Designing a minibinder against a Toprim domain-containing protein

The target is a Toprim domain-containing protein, with this sequence: MVAPIRRRFPAHMRNPRIDLYTRKMERATRIFEDLQEQSDAGVPIIVEGRRDEAALRKLGIKGTVLCLKATGEPRFRFIERLDGSKRAILLTDFDREGGELGTWLYQELSYRGILADNQVWRKIRGLARTEVRSVEELPSFVRALEIRSKGLRP

The starting binder has this sequence: SKEKIKKLKKIKKELKSLIKEFKKELKERKKEMKKKGPTKELEKEIENVEGFLVVMKDLLFQIKQALKNGDDDEESLEELIETYEDIEEMLQ

The predicted pose of the binder on its target:
């Protein structure tokens, strides 16, 4: 017996748009909680500029943030400020140039025996892909996810 | 990775087919509403179809951009795949 094909949109289903944004918000929350835990444990975060640092402060990051481009110093002097650190988290811009800078930082820190972490960067870029180009934009991105997860328009 | 790119190409085809199907489902339900008037059940069905169309069209656009631009970040590709899996789960 051939039953007719029924397209089911059950009444108990949450609005698909809200459900999807809720899932994205949950992923974002886990990423920033992990970042906050590492920062609270004393792991310095490397960003490109002071606006990126300010954005992290809005997201609740209280630990050390080092701005690669804030003073115009040569890169080797910036790296020297990390002497004695065991780990660092790399959060450069999320575009191609930022990725290349992050790769360079990873290699330089590795030569100095510093364990560089680019996993937070990769997770954020994956989640925010086309909506965010820099750390500076992350608070607005998170706010937009929150608004959309509640069924409102940002 | 080449494996994720291959999967995304398959997902792209599946999304195009689903979008076409859901556009037809939407059109039929809107026609029914016009003919027979609204009910809470029919309004909810239309809302859900419209919601799926929005998320599927957005995902399709993002996948097309990833395949065109050669975005090779494993986490970016995995997020697109996961988003499709979320949609699949909601359809079950």
């Amino acid at each position: 017996m051939v039953a007719p094909i029924r397209r089911r949109f059950p009444a108990h289903m949450r609005n698909p748009r809200i459900d999807l944004y809720t899932r994205k918000m949950e992923r974002a929350t886990r990423i920033f909680e992990d970042l906050q835990e590492q920062s609270d444990a004393g792991v310095p975060i490397i960003v490109e500029g002071r606006r990126d640092e300010a954005a992290l402060r809005k997201l609740g990051i209280k630990g050390t943030v080092l701005c690669l481009k804030a003073t115009g110093e040569p890169r080797f002097r910036f790296i020297e400020r990390l002497d004695g650190s065991k780990r660092a988290i790399l959060l450069t811009d999320f575009d191609r140039e930022g990725g290349e800078l992050g790769t360079w930082l990873y290699q330089e820190l590795s030569y100095r025996g510093i364990l560089a972490d680019n996993q937070v960067w990769r997770k954020i870029r994956g989640l925010a892909r086309t909506e965010v180009r820099s750390v500076e934009e992350l608070p607005s991105f998170v706010r937009a996810l929150e608004i959309r997860s509640k069924g409102l328009r940002p | 990775s080449k494996e994720k790119i291959k999967k995304l190409k398959k997902i792209k085809k599946e999304l195009k087919s689903l979008i076409k199907e859901f556009k037809k489902e939407l059109k039929e339900r809107k026609k029914e509403m016009k003919k027979k008037g609204p009910t809470k059940e029919l309004e909810k069905e239309i809302e859900n179809v419209e919601g799926f169309l929005v998320v599927m069209k957005d995902l399709l656009f993002q996948i097309k951009q990833a395949l065109k631009n050669g975005d090779d970040d494993e986490e970016s590709l995995e997020e697109l795949i996961e988003t499709y899996e979320d949609i699949e789960e909601m359809l079950q």

All structures and effects on binding described here are computed rather than measured, and they may be mistaken.

The first candidate carries the replacement D71E in a binder loop and is predicted to be tolerated, with binding essentially unchanged. D71 only grazes target R125 and R129, whereas glutamate, one methylene longer, forms a salt bridge with R125. The new pair brings no net benefit, perhaps because water competes well for charges on a surface. The starting binder remains the parent sequence, on which the next candidate is built.

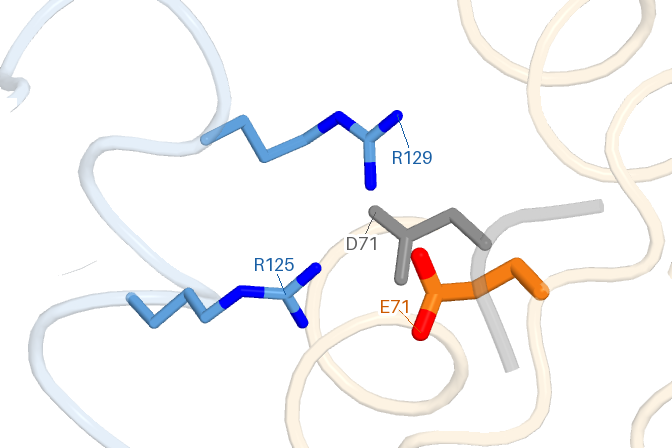
D71E beside target R125 and R129, with the old side chain in gray, the new one in orange and target residues in blue. Dashes in these pictures mark polar contacts in a single prediction; the discussion ignores those that don't recur across predictions.

L80D, in the binder's third helix, is predicted to diminish binding and is dropped. Leucine rests against target R129, and aspartate turns that contact into a salt bridge. Elsewhere, binder D73 loses its pairing with target R125. Arginine has a hydrocarbon stem as well as a charged tip, so nonpolar packing may be worth more here than an opposite charge.

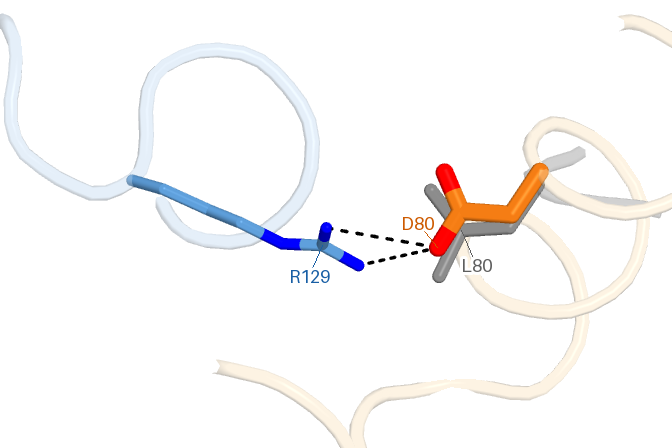
L80D next to target R129, with the old binder laid onto the new pose.

F22V, E45D and V55A together are predicted to be severely damaging. In the parent sequence, F22 of helix 1 lies against target R7 and F9. On helix 2, E45 brushes target F9, and V55 meets target R17 and L20. All three side chains shrink, plausibly removing useful packing, but the candidate cannot be placed reliably on the target and no single replacement can be blamed.

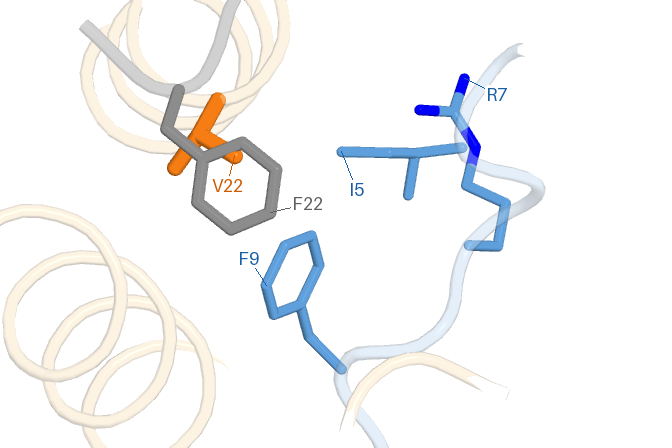
F22V with target I5, R7 and F9.

A large loss of binding is predicted for E47N, G51H and V55Q, all in helix 2. Beforehand, E47 hydrogen-bonds to target N15, G51 sits at the edge of target P16 and R17, and V55 covers target R17 and L20. Histidine adds bulk, and glutamine puts a polar group where valine meets leucine. Either might disturb the fit, though the modelled complex is too uncertain to tell.

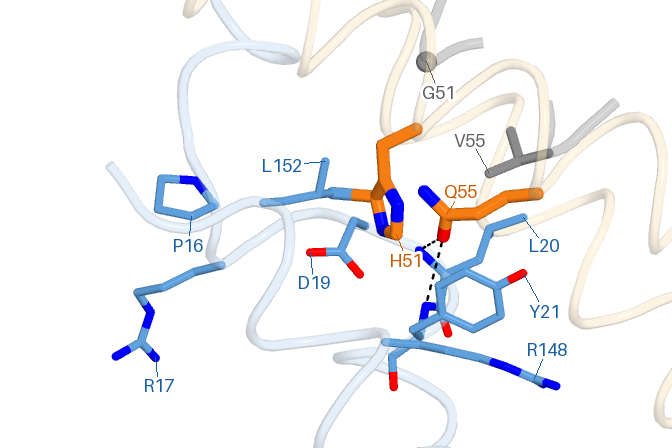
V55Q and G51H among target residues including P16, R17, D19 and L20.

The combination of E21D, N48W and Q62M is predicted to be damaging. In helix 2, W48 keeps asparagine's contacts with target F9 and M13, extends to P10 and A11, and hydrogen-bonds to the M13 backbone. The shortened D21 in helix 1 loses its salt bridge to target R7, which binder E25 takes up, while position 62 still only skims target R129. The broader footprint of tryptophan is not enough to make this set favorable.

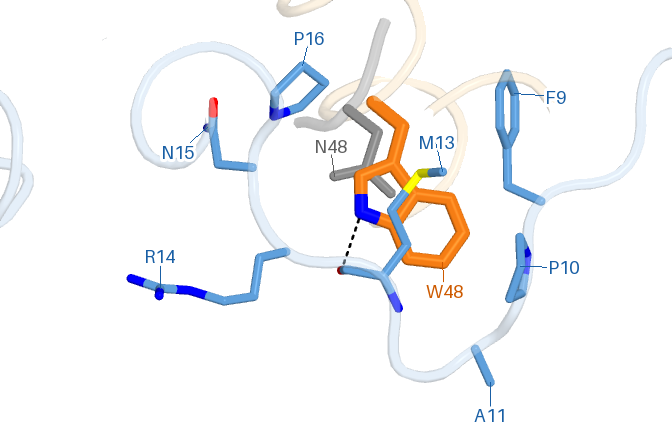
N48W against target residues including F9, P10, A11 and M13.

R29G, D73T and M90R are predicted to diminish binding sharply. Glycine removes a helix 1 side chain that touches target F9 and hydrogen-bonds to the backbone of target R7. In the loop, T73 gives up the salt bridge to target R125. In helix 3, R90 pairs with target D19 and touches M13, but loses methionine's packing with target P16 and L20. The whole binder shifts, and the individual effects cannot be separated.

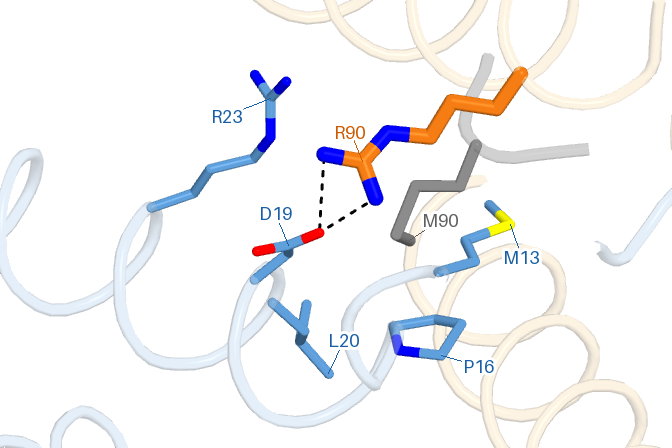
M90R with target M13, P16, D19, L20 and R23.

Replacing a single helix 1 residue, E25L, is predicted to be damaging. Glutamate makes only glancing contact with target R7, and leucine does little more with target F9. The cost may lie with its neighbors, since binder F22 no longer rests on target R7 and binder R29 loses its hydrogen bond to that residue's backbone.

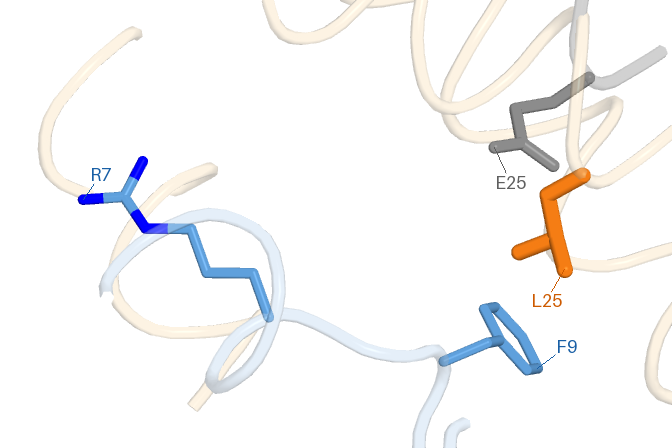
E25L near target R7 and F9.

The candidate with E47Q, Q62D and M90V is predicted to be strongly damaging, so the parent sequence is still the starting binder. There, E47 bonds to target N15, Q62 lies just within reach of target R129, and M90 spreads over target P16, D19 and L20. Valine is shorter than methionine and less suited to a helix, which might contribute, but no dependable bound arrangement emerges to show the new contacts.

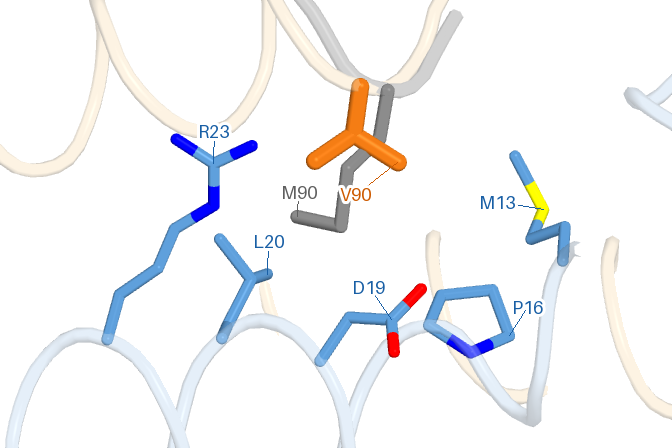
M90V with target M13, P16, D19, L20 and R23.

The loop replacement D73F is predicted to boost binding greatly. Aspartate offers a salt bridge to target R125, whereas phenylalanine lies across W121, R122, R125 and G126 of a target helix. A tryptophan, arginine stems and the space above a glycine probably make a good seat for an aromatic ring. Nearby, binder E75 gains a salt bridge to target R122, and binder S76 a hydrogen bond to target R129. This candidate becomes the parent sequence.

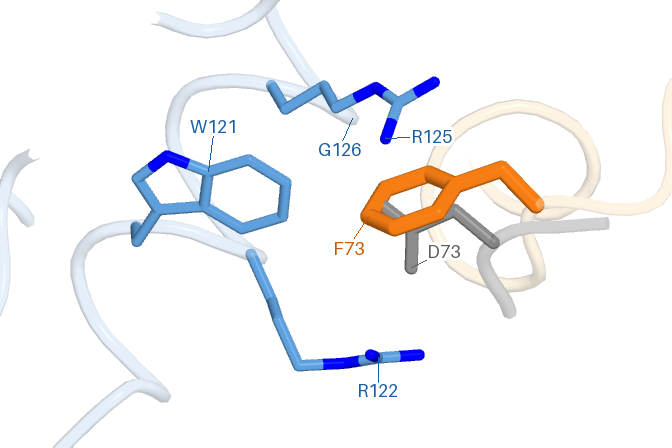
D73F with target W121, R122, R125 and G126.

On this background, Q65D in helix 2 is predicted to be highly damaging and is not kept. Glutamine has no lasting contact with the target, and aspartate gains a salt bridge to target R129. However, binder S76 loses its bond to that arginine, and binder N48 and V55 come away from target F9 and P16, respectively. These rearrangements may cost more than the new pair returns.

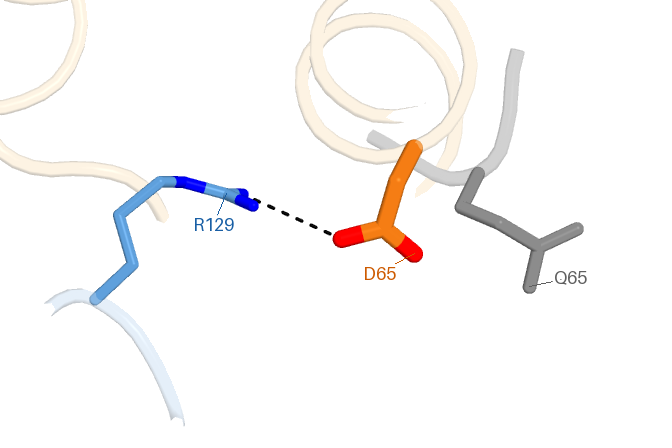
Q65D beside target R129.

G51D alone is predicted to diminish binding, leaving the parent sequence as it is. Where glycine in helix 2 hardly reaches the target, aspartate hydrogen-bonds to target N15, leans on P16 and forms a salt bridge with R17. The chemistry looks complementary, and these contacts do not explain the loss.

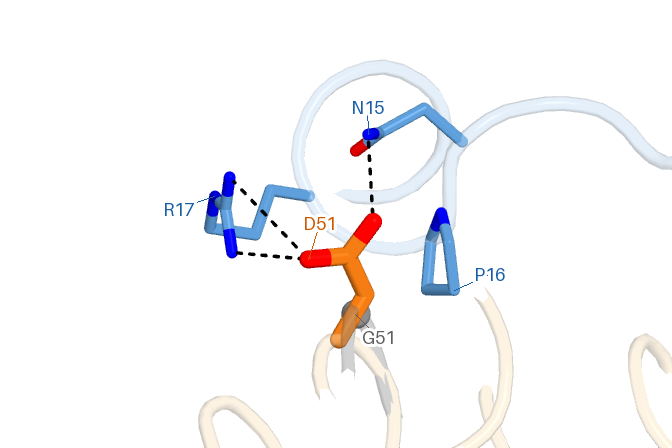
G51D with target N15, P16 and R17.

For D86W in helix 3, the prediction is a steep fall in binding. Aspartate forms salt bridges with target R23 and R27. Tryptophan covers target P16, D19, L20 and R23 but cannot balance either charge, and binder T83 and I87 lose contact with target L20. The large ring seems to displace existing packing while removing a useful acid.

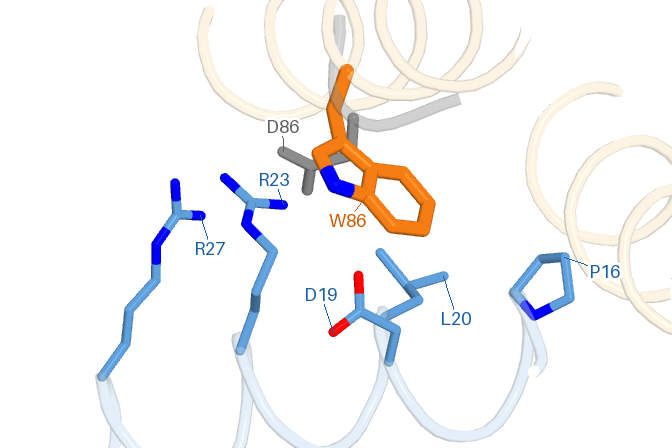
D86W with target P16, D19, L20, R23 and R27.

G51D, Q65D and S76N together are predicted to be advantageous, and all three join F73 in the parent sequence. D51 again engages target N15, P16 and R17, and D65 now pairs with both target R125 and R129. In helix 3, N76 bonds to the backbone of target R122, replacing serine's bond to target R129. The binder shifts, bringing its D58 to target L20 and K24 and moving its F73 off target W121 and R125. Since G51D and Q65D are each unfavorable alone, their effects depend on context. N76 may free the arginine for D65, but S76N is never tried alone, so the gain belongs to the set.

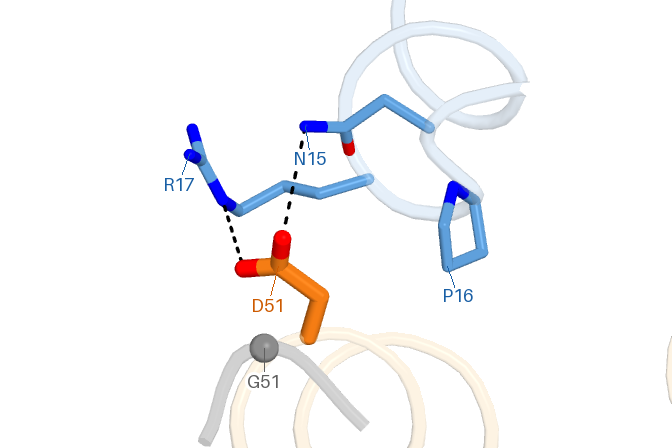
G51D with target N15, P16 and R17.

F61S, D72W and T83D are predicted to diminish binding greatly. S61 in helix 2 retains little of phenylalanine's contact with target T130. In the loop, W72 trades a salt bridge with target R122 for packing against target R129. In helix 3, D83 replaces a hydrogen bond to target R23 with salt bridges to R23 and R27. Binder D65 also loses its pairing with target R125, and the combined losses apparently outweigh the gains.

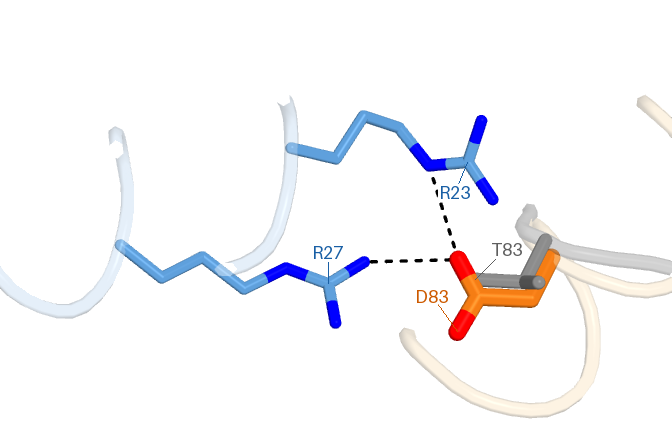
T83D beside target R23 and R27.

Combining R29D, Q62E and D71Y is predicted to be severely damaging. D29 converts a close approach of like charges into a salt bridge with target R6, but lacks arginine's bond to the target R7 backbone. E62 adds a salt bridge to target K24, while Y71 leaves target R129 for W121. Binder D72 also switches from target R122 to R129. The lost backbone bond or the reorganized loop contacts could be responsible.

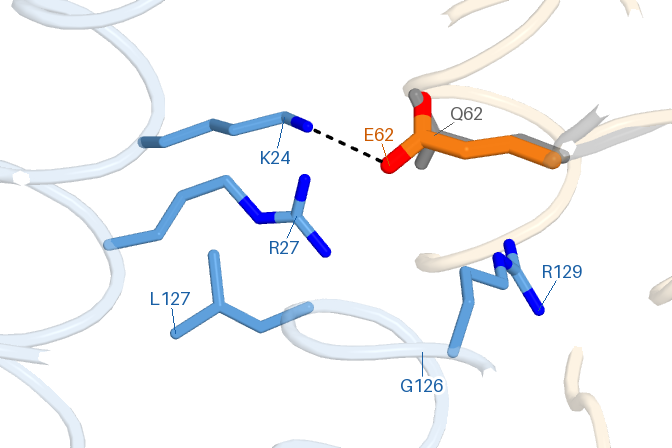
Q62E with target K24, R27, G126, L127 and R129.

F52N in helix 2 is predicted to be tolerated, without a gain, and the parent sequence keeps F52. Phenylalanine touches target F9, M13 and P16, whereas asparagine reaches only P16. Binder F22, E25 and R29 also lose contacts with target R7. The contacts do not explain why this costs so little.

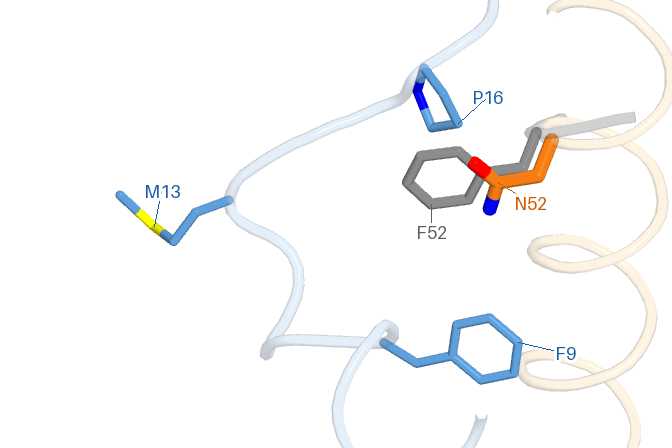
F52N with target F9, M13 and P16.

The set E47Q, D65N and D71E is predicted to be damaging. Position 47 has no stable target partner before or after, and E71 preserves the salt bridge to target R129. Neutral N65 still touches that arginine but loses the salt bridges to target R125 and R129. The missing charge is a likely cause, although it is not isolated and binder D58 also slips off target L20.

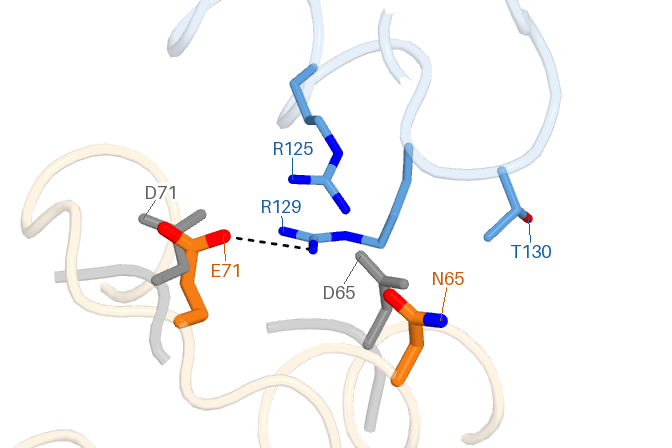
D65N and D71E with target R125, R129 and T130.

N48I in helix 2 is predicted to be neutral for binding and is not carried forward. Asparagine contacts target F9 and M13, and isoleucine keeps only F9. A more hydrophobic contact with that ring may offset the loss of the methionine.

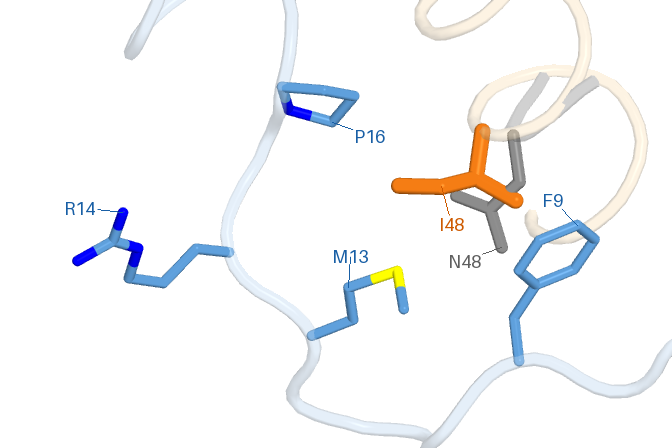
N48I with target F9, M13, R14 and P16.

The best design overall carries G51D, Q65D, D73F and S76N, and is predicted to bind far better than the starting binder. Its sequence is: SKEKIKKLKKIKKELKSLIKEFKKELKERKKEMKKKGPTKELEKEIENVEDFLVVMKDLLFQIKDALKNGDDFEENLEELIETYEDIEEMLQ

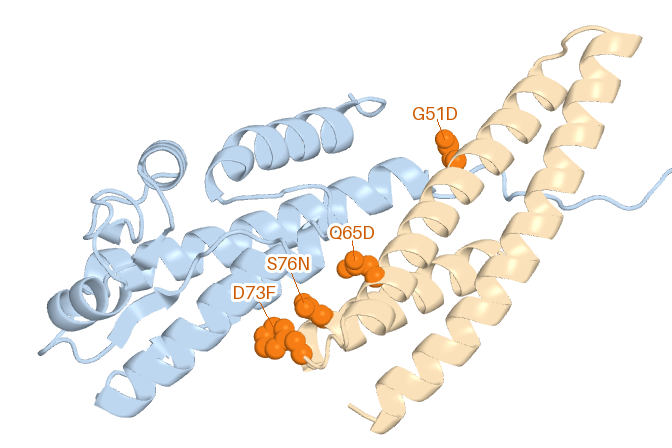
The final complex, with the target in pale blue, the binder in pale orange and the side chains that differ from the start as orange spheres.

Against this arginine-rich surface, the predictions favor well-placed acids combined with nonpolar packing. The clearest single gain is an aromatic ring at binder position 73, which finally rests on target Q119, R122 and K123. Binder D51 facing target R17, D65 facing target R125 and R129, and N76 at the target R122 backbone are favored as a group.

Single replacements also support keeping a small acid at binder position 86 near target R23, leucine at 80 and glutamate at 25. Evidence is less direct for hydrophobic binder F22, V55 and M90, and for the backbone bond from binder R29, because they change only in combinations. In the model, they hold the target's loop around R7 and its surface from M13 to L20. Binder positions 48 and 52 each accept a side chain of quite different polarity.

The predictions disfavor a bulky ring at binder position 86, an acid at 80, aspartate introduced alone at 51 or 65, and combinations that shrink the hydrophobic contact residues or make them polar. A new salt bridge is not enough by itself, and has to be weighed against the contacts it displaces.